# Fitting a helical minibinder to a UPF0302 protein

A tyrosine in the first turn of a helix stands out in this site on the UPF0302 domain-containing protein from Aerococcaceae. The site also takes in several loops and a long helix bearing both hydrophobic and charged side chains. The binder is a 94-residue minibinder with three helices.

Target sequence, possibly one domain of the protein: MMVNRNQRKRQFLDWLIQHFKHQNPVVNQFLYFLMTEPNCIQYITFTEQSHYTPRGIYISYHTKSNQPFVYYKDFRKYTLCEQAFHDFRLNYQVNLDQFYLEIDIPNVYAVLNDFDIFEENPYLPKDEQFEENTDVFLEQLTLDVQIKIWRQKIDEGLSKHNYEQVEYYLQLIEKAKGD

Starting binder: MKLSKKQLYYAIKIALKDAVEILENPDDDEEDLEFKKEELKDLIRILKAQLDDDDDDDEFTEKERETLNSLIEIMEEFVELIEEKIEEIRRRRR

In silico complex, binder last:
């Protein structure tokens, strides 16, 4: 039997707080507020690329991140969690609009999918070429990246004086461009 | 673990742009590279799981499946390059 969506969101936040310690303790207070405040979690959508959204929250557990917390609202960018948390408390019920929360941890897609709370970001830029010619787009992207990887292998071979490796990958690049 | 086609393709596009950036402007930060490596491995795992779950041909065409498998191979090659870079950084610290 499936638990309702808002309860699954709370269960995810509880899991997150238990398994990860954010370097800024105010972030933990913010997450705890989201989990425990009555009628708050319904205004939270877990998604990706929150910087595209009109009301976005980005939280990274990467230890070397220059911006482990970002709050996007009203064409403003808040990096101090205390200010963002204050603004959020005053505004989360205004206009009944959603806040879009992006969590940056390893395995995040798998975890959010296990809780069945991940939603597509409706504010992602549209790419009409992508939608109409997905196979062609992906083939071109694959080729572009493959050539760059092979160039890296050539640079490695040059630095190690491995000219067999250099010649091998040069031939692969020439073949891919001829095809 | 059920992303839409659009979500998958955007995730792939972003991952490959990150790969290009790393290859052109190498990151000497071991912890950052470890984090980026794990994110890429997660995407690979998701793609493989969704391709396996498409047994009855409802989600992906045959051409789409071939393209996604090629992308998985490319991303796996990039994971290996990141791992090599991490080992190089560790050797320099000695």
């Amino acid at each position: 039997m499936m638990v309702n969506r808002n309860q699954r969101k709370r269960q995810f936040l509880d899991w997150l707080i238990q398994h990860f310690k954010h370097q800024n303790p105010v972030v933990n207070q913010f997450l705890y507020f989201l989990m425990t405040e009555p009628n708050c979690i319904q205004y939270i959508t877990f998604t990706e690329q929150s910087h595209y959204t009109p009301r976005g929250i980005y939280i990274s557990y990467h230890t070397k991140s220059n911006q482990p917390f970002v709050y996007y609202k009203d064409f403003r960018k808040y990096t101090l969690c205390e200010q963002a948390f204050h603004d959020f408390r005053l505004n989360y019920q205004v206009n009944l609009d959603q806040f879009y929360l992006e969590i940056d941890i390893p395995n995040v897609y798998a975890v959010l999918n296990d809780f069945d709370i991940f939603e597509e970001n409706p504010y992602l830029p549209k790419d009409e070429q992508f939608e109409e010619n997905t196979d062609v787009f992906l083939e071109q992207l694959t080729l572009d990246v493959q050539i760059k990887i092979w160039r890296q292998k050539i640079d490695e071979g040059l630095s190690k004086h491995n000219y067999e490796q250099v010649e091998y990958y040069l031939q692969l690049i020439e073949k891919a461009k001829g095809d | 673990m059920k992303l839409s086609k659009k979500q998958l393709y955007y995730a792939i596009k972003i991952a490959l742009k990150d790969a290009v950036e790393i290859l052109e402007n190498p990151d000497d930060d071991e912890e950052d590279l470890e984090f980026k490596k794990e994110e890429l491995k997660d995407l690979i795992r998701i793609l493989k799981a969704q391709l396996d779950d498409d047994d009855d041909d409802d989600e992906f065409t045959e051409k789409e499946r071939e393209t996604l498998n090629s992308l998985i191979e490319i991303m796996e090659e990039f994971v290996e390059l990141i791992e090599e870079k991490i080992e190089e950084i560790r050797r320099r610290r000695r």

The structures and binding outcomes here are all predictions, with no experimental measurements behind them. Every edit is made in the binder, and each variant is compared with the current lead, the best design up to that point.

## 1. L71V+E77Q

L71V+E77Q, both in helix 3, is predicted to be beneficial. Binder L71 rests against target T142, which the shorter valine only grazes. Q77 keeps the glutamate's hydrogen bond to target Q146 while shedding its charge. Elsewhere, binder K17 gains contact with target L141. The contacts offer no clear reason for the gain. Both edits are carried forward.

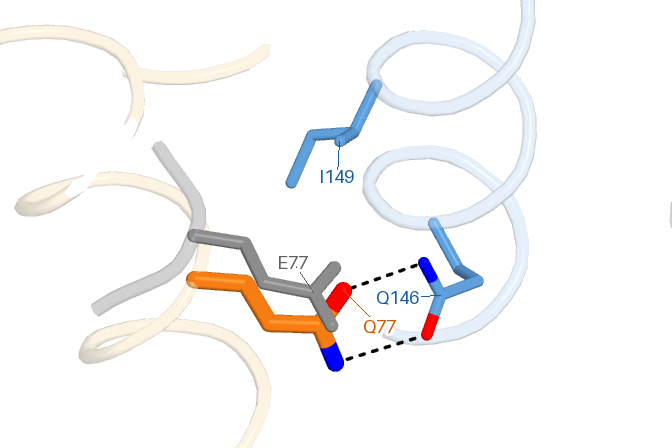
E77Q beside target Q146 and I149, with the old side chain gray, the new one orange and the target's residues blue. Here and below, any dashes link polar atoms that lie close in one sampled model; a bond that most other predictions lack is treated as absent in the text.

## 2. S4H+L23F+E39D

S4H+L23F+E39D is inferior by the score and is set aside. In the current lead, L23 of helix 1 nestles among target K148, I149 and Q152. Binder S4 skims target E120, and binder E39 lies near the like-charged target D104. The variant yields no reliable model of the complex. Phenylalanine may be too bulky at position 23, but there are no new contacts to test that idea.

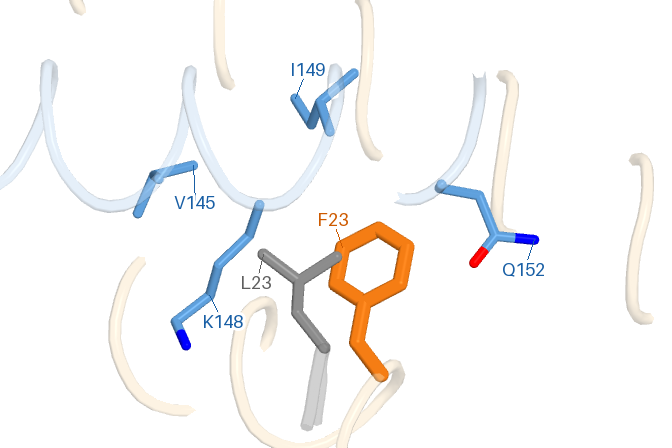
L23F with target V145, K148, I149 and Q152.

## 3. F35L+S70A

F35L+S70A is predicted to impair binding, so the current lead stands. The F35 ring in helix 2 spans target H62, D104, I105 and P106, of which leucine retains only P106. Binder E31 and D32 also lose their hydrogen bonds to target T63 and H62. Binder position 70 remains marginal, which suggests that the cost lies in poorer coverage of these target loops.

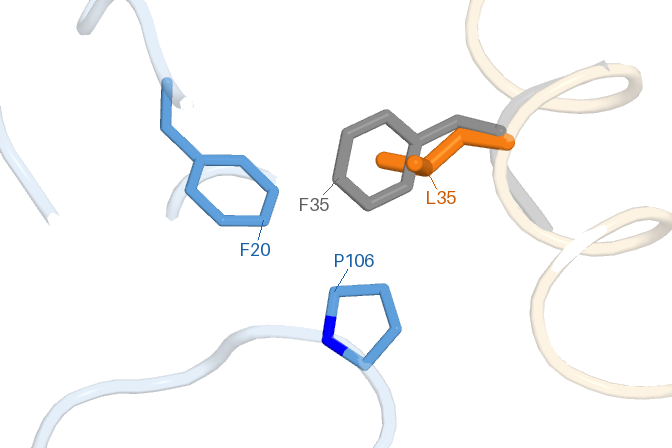
F35L with target F20 and P106, the old binder overlaid on the new pose.

## 4. E24D+F35Y+R45Y

E24D+F35Y+R45Y is far superior by the score, and all three edits enter the current lead. Y35 keeps a ring against target H62, I105 and P106 and adds hydrogen bonds to D104 and to the backbone of D104 and I105. D24 preserves the salt bridge to target K148. Y45 settles against target A110, which the arginine scarcely reaches, and nearby binder D42 gains a hydrogen bond to the backbone of target V108.

The Y35 hydroxyl is a plausible source of the gain, since loops often leave backbone groups in need of partners, but its share is not isolated.

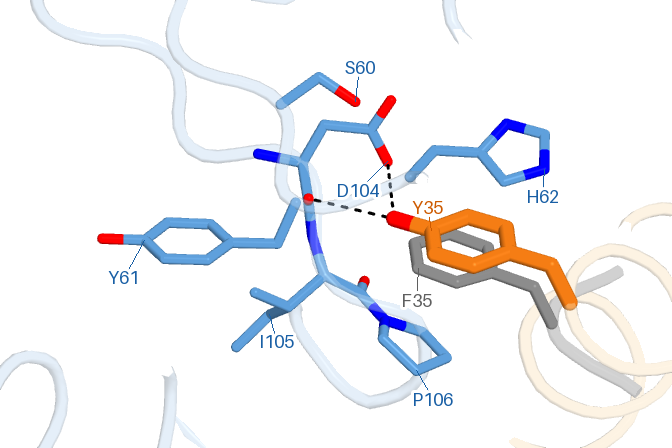
F35Y among target S60, Y61, H62, D104, I105 and P106.

## 5. D42Q+E64Q+F78L

D42Q+E64Q+F78L is predicted to be strongly deleterious and is dropped. D42, in helix 2, hydrogen-bonds to the backbone of target V108, Y109 and A110. These residues begin a helix, where free amide NH groups generally welcome a negative charge. Neutral Q42 loses those bonds and merely leans on target N107. In helix 3, Q64 stays peripheral and L78 gains packing against target V145 and I149, so the lost helix cap is the likeliest cause.

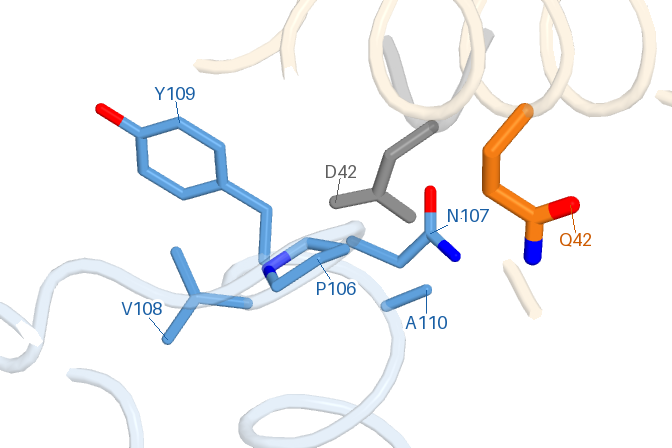
D42Q beside the target segment from P106 to A110.

## 6. K13V+Y45V

K13V+Y45V is far inferior by the score, and neither edit is kept. V13 in helix 1 retains the lysine's contacts with target F130 and F137 and adds L141, while V45 loses hold of target A110. That loss may matter, as may placing two β-branched residues, which are relatively poor helix formers, within helices.

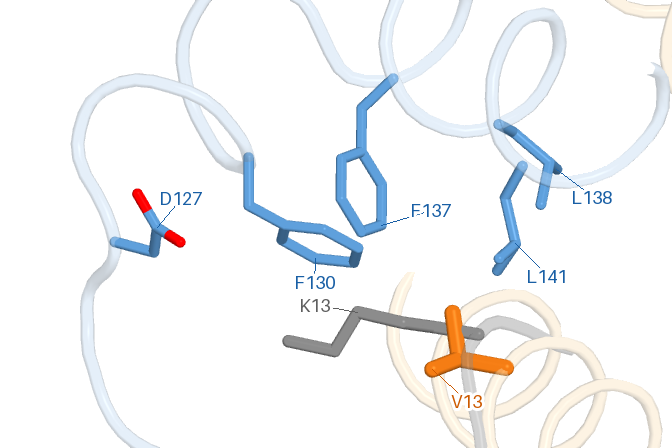
K13V with target D127, F130, F137, L138 and L141.

## 7. L16R+L43Y

L16R+L43Y is predicted to impair binding severely and is discarded. In the current lead, L16 of helix 1 lies on target L141 and V145, and L43 of helix 2 meets target Y109. No dependable pose emerges for the variant. Arginine would bring a charge onto a hydrophobic patch, and tyrosine could crowd its aromatic neighbor, but both explanations are conjecture.

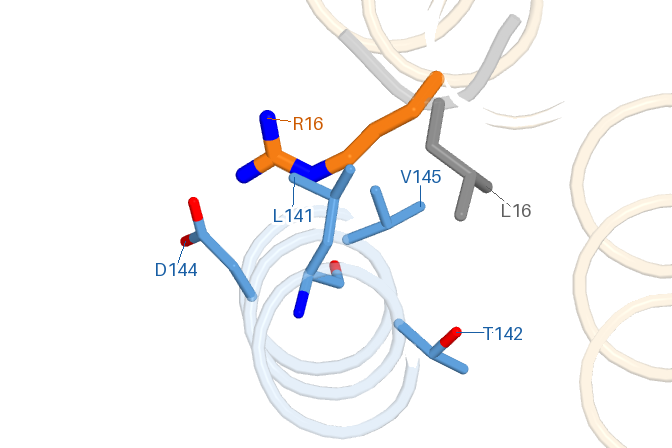
L16R with target L141, T142, D144 and V145, the variant overlaid on the earlier design's pose.

## 8. A11V+A19L

A11V+A19L, which enlarges two alanines in helix 1, is predicted to be strongly deleterious. V11 only brushes target E48 and Y109, and L19 meets target V145 just as alanine does. Meanwhile, binder L3 loses target Y109 and binder L23 loses target I149. The added bulk may nudge the helix out of place. Both alanines stay.

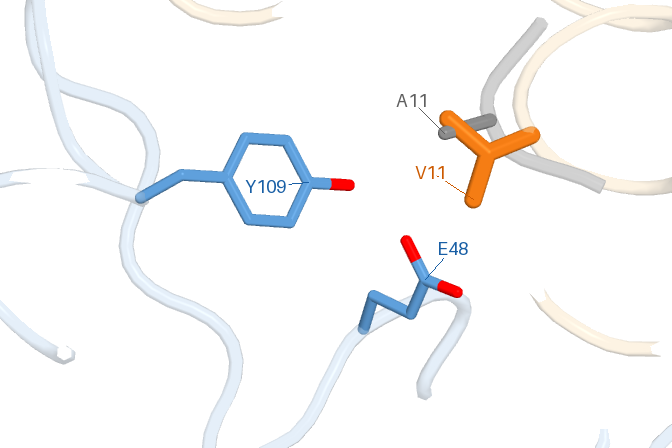
A11V next to target E48 and Y109.

## 9. M1S+D42E

By the score, M1S+D42E is far inferior to the current lead, which is retained. S1 keeps the backbone hydrogen bond to target N113. E42 still caps the target helix and even adds a bond to the backbone of N107. However, binder D32 loses its hydrogen bond to target H62, and binder Y35 its bond to the backbone of target D104. Glutamate's extra methylene may preserve the cap at the price of displacing helix 2.

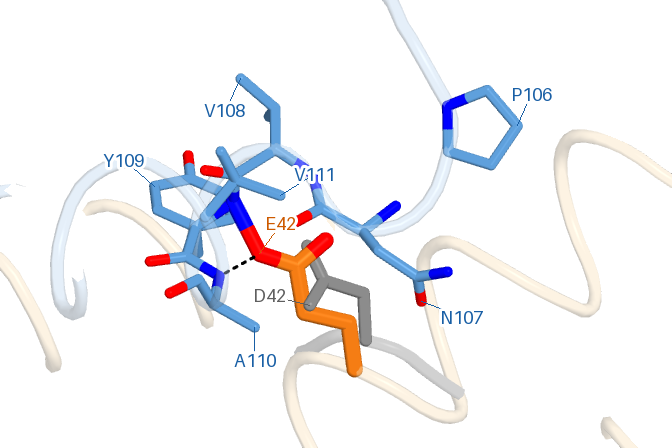
D42E beside the target segment from P106 to V111.

## 10. D42N+K63R+E84Y

D42N+K63R+E84Y is predicted to impair binding greatly and is not adopted. Asparagine matches aspartate in size but lacks its charge, and the bonds to the backbone of target V108, Y109 and A110 disappear. In helix 3, the salt bridges from K63 to target E139 and from E84 to target K153 also vanish, and neither replacement finds a stable partner. Any of these losses could contribute.

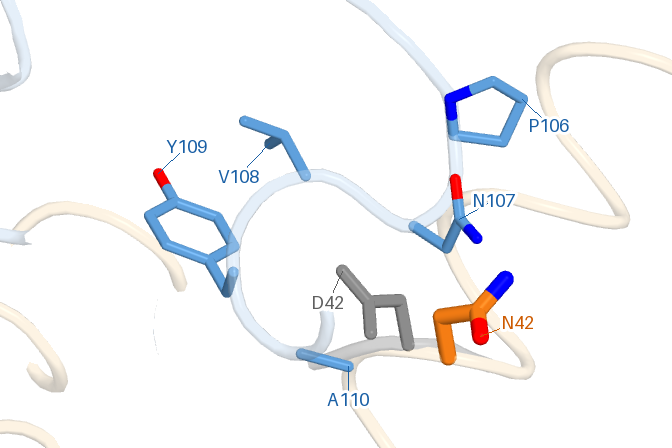
D42N with target P106, N107, V108, Y109 and A110.

## 11. M1N+Y10E+E31A

M1N+Y10E+E31A is far inferior by the score, leaving the current lead unchanged. N1 trades a backbone hydrogen bond with target N113 for contact with A110. E10 in helix 1 largely withdraws from target Q49, and A31 in helix 2 cannot supply the side-chain hydrogen bond to target T63. An acid at position 10 may also be unwelcome near target E48 and E120.

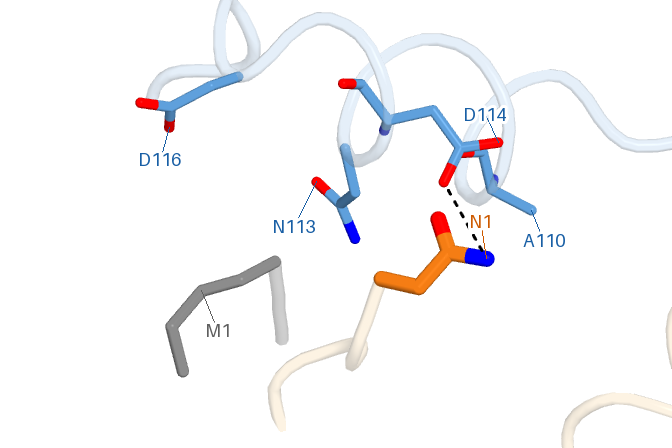
M1N near target A110, N113, D114 and D116.

## 12. V20F+K63F

V20F+K63F is predicted to be highly deleterious and goes no further. Where V20 in helix 1 meets only target K148, phenylalanine also covers L141, D144 and V145. F63 gives up the salt bridge to target E139 and lies against the acidic D135 and E139. Binder K17 and A19 lose their contacts with target L141 and V145. The rings may displace neighbors while covering carboxylates that prefer water or a countercharge.

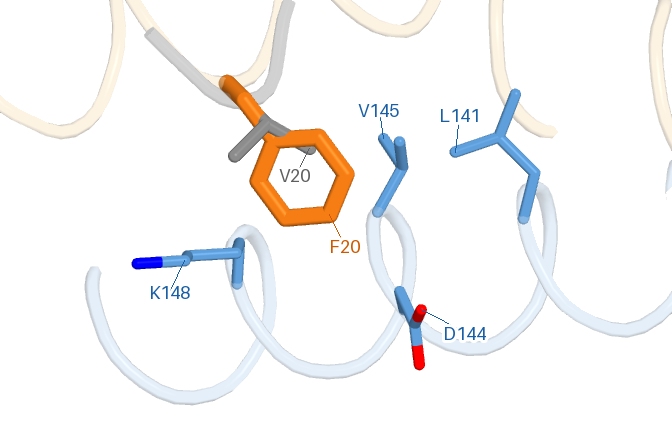
V20F with target L141, D144, V145 and K148.

## 13. S4T+Y10R+Y35F

S4T+Y10R+Y35F is predicted to impair binding sharply and is set aside. T4, in the N-terminal loop, loses serine's hydrogen bond to target E120, whereas R10 forms salt bridges with target E48 and E120. F35 still touches target H62 and P106 but forfeits the hydrogen bonds to D104 and I105. This fits an important role for the Y35 hydroxyl, although the other edits may share the blame.

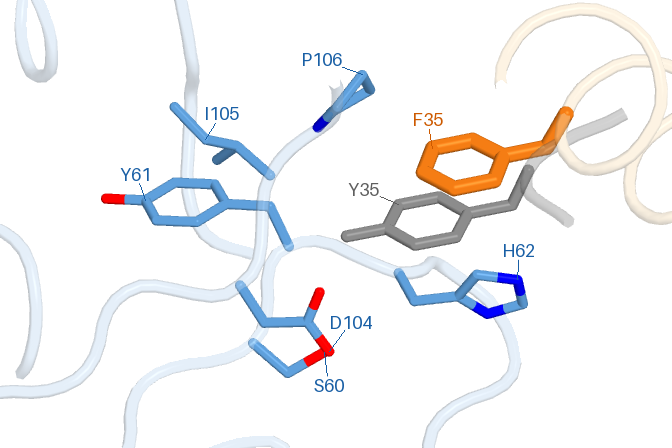
Y35F among target S60, Y61, H62, D104, I105 and P106.

## 14. L3F+D42N

L3F+D42N is far inferior by the score and is not carried forward. F3 leaves the leucine's place against target Y109 and F118 and moves to N113. N42 again makes no bonds to the target helix's backbone, and binder I46 loses target Y109. The repetition suggests that the cap needs a charge, though the packing around that tyrosine suffers too.

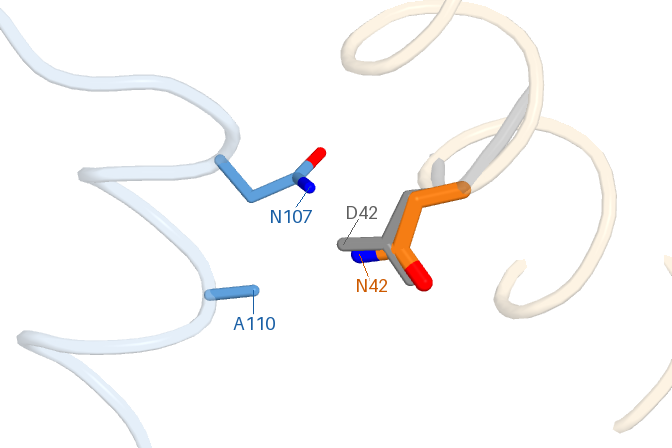
D42N with target N107 and A110, the old binder overlaid on the new pose.

## 15. A11I+E84R

A11I+E84R is predicted to be deleterious, and the current lead remains. I11 reaches target E48 and Y109, but binder L3 loses that tyrosine, as it does in the variant with V11. Binder E84 pairs with target K153 while lying near E156. Arginine instead pairs with target E156 and faces the positive K153 and K160. Crowding at position 11 and repulsion at position 84 are both plausible costs.

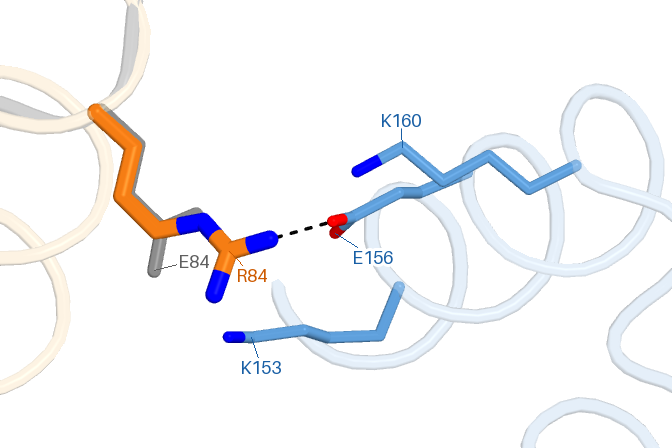
E84R near target K153, E156 and K160.

## 16. E31I+T67I

E31I+T67I is far inferior by the score, so neither edit is retained. I31 loses the hydrogen bond to target T63. In helix 3, I67 keeps threonine's contact with target L138 and spreads onto D135 and E139, while binder Y9, K17 and L23 each lose a contact. Hydrophobic bulk beside acidic residues seems a poor exchange for the hydrogen bond and the fit of helix 1.

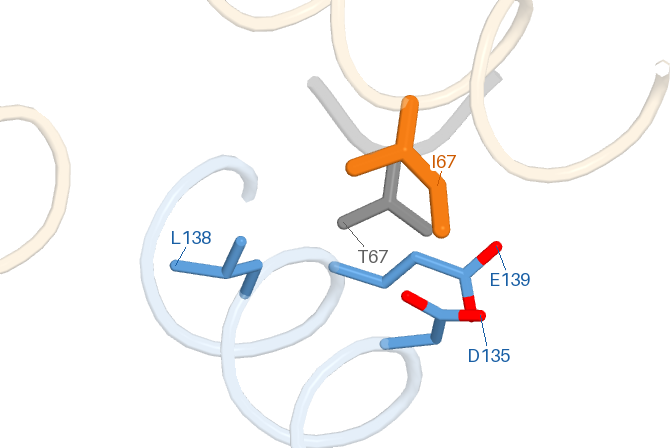
T67I with target D135, L138 and E139.

## The resulting design

The best design is variant 4, which carries E24D+F35Y+R45Y+L71V+E77Q relative to the start. It is far superior to the starting binder by the score, and its interface is predicted with confidence.

Final binder: MKLSKKQLYYAIKIALKDAVEILDNPDDDEEDLEYKKEELKDLIYILKAQLDDDDDDDEFTEKERETLNSVIEIMEQFVELIEEKIEEIRRRRR

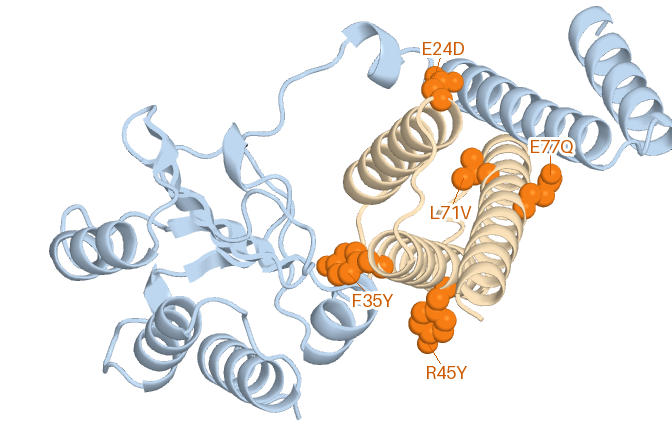
The whole final complex, with the target pale blue, the binder pale orange and the side chains that differ from the start as orange spheres.

## What this target wants

Because every variant combines edits, the preferences of single positions are inferences. The predictions most consistently favor two polar anchors in binder helix 2. At position 35, tyrosine offers both a ring for target H62 and P106 and hydrogen bonds to D104 and I105. At position 42, aspartate caps the target helix at V108 to A110, and every variant with a neutral or longer replacement fares much worse.

Around these anchors, the predictions favor aliphatic side chains of moderate size: binder L16, V20 and L23 along the long target helix, and binder L3 and L43 around target Y109. They also favor keeping alanine at binder positions 11 and 19, and Y45 against target A110. At the edges, the favored design pairs binder D24, K63 and E84 with target K148, E139 and K153, and binder E31 with target T63.

The predictions argue against putting charge on the hydrophobic patch, enlarging the small residues of helix 1, or replacing polar partners with hydrophobic bulk. On this target, a side chain that gains contacts of its own often comes with losses elsewhere in the interface.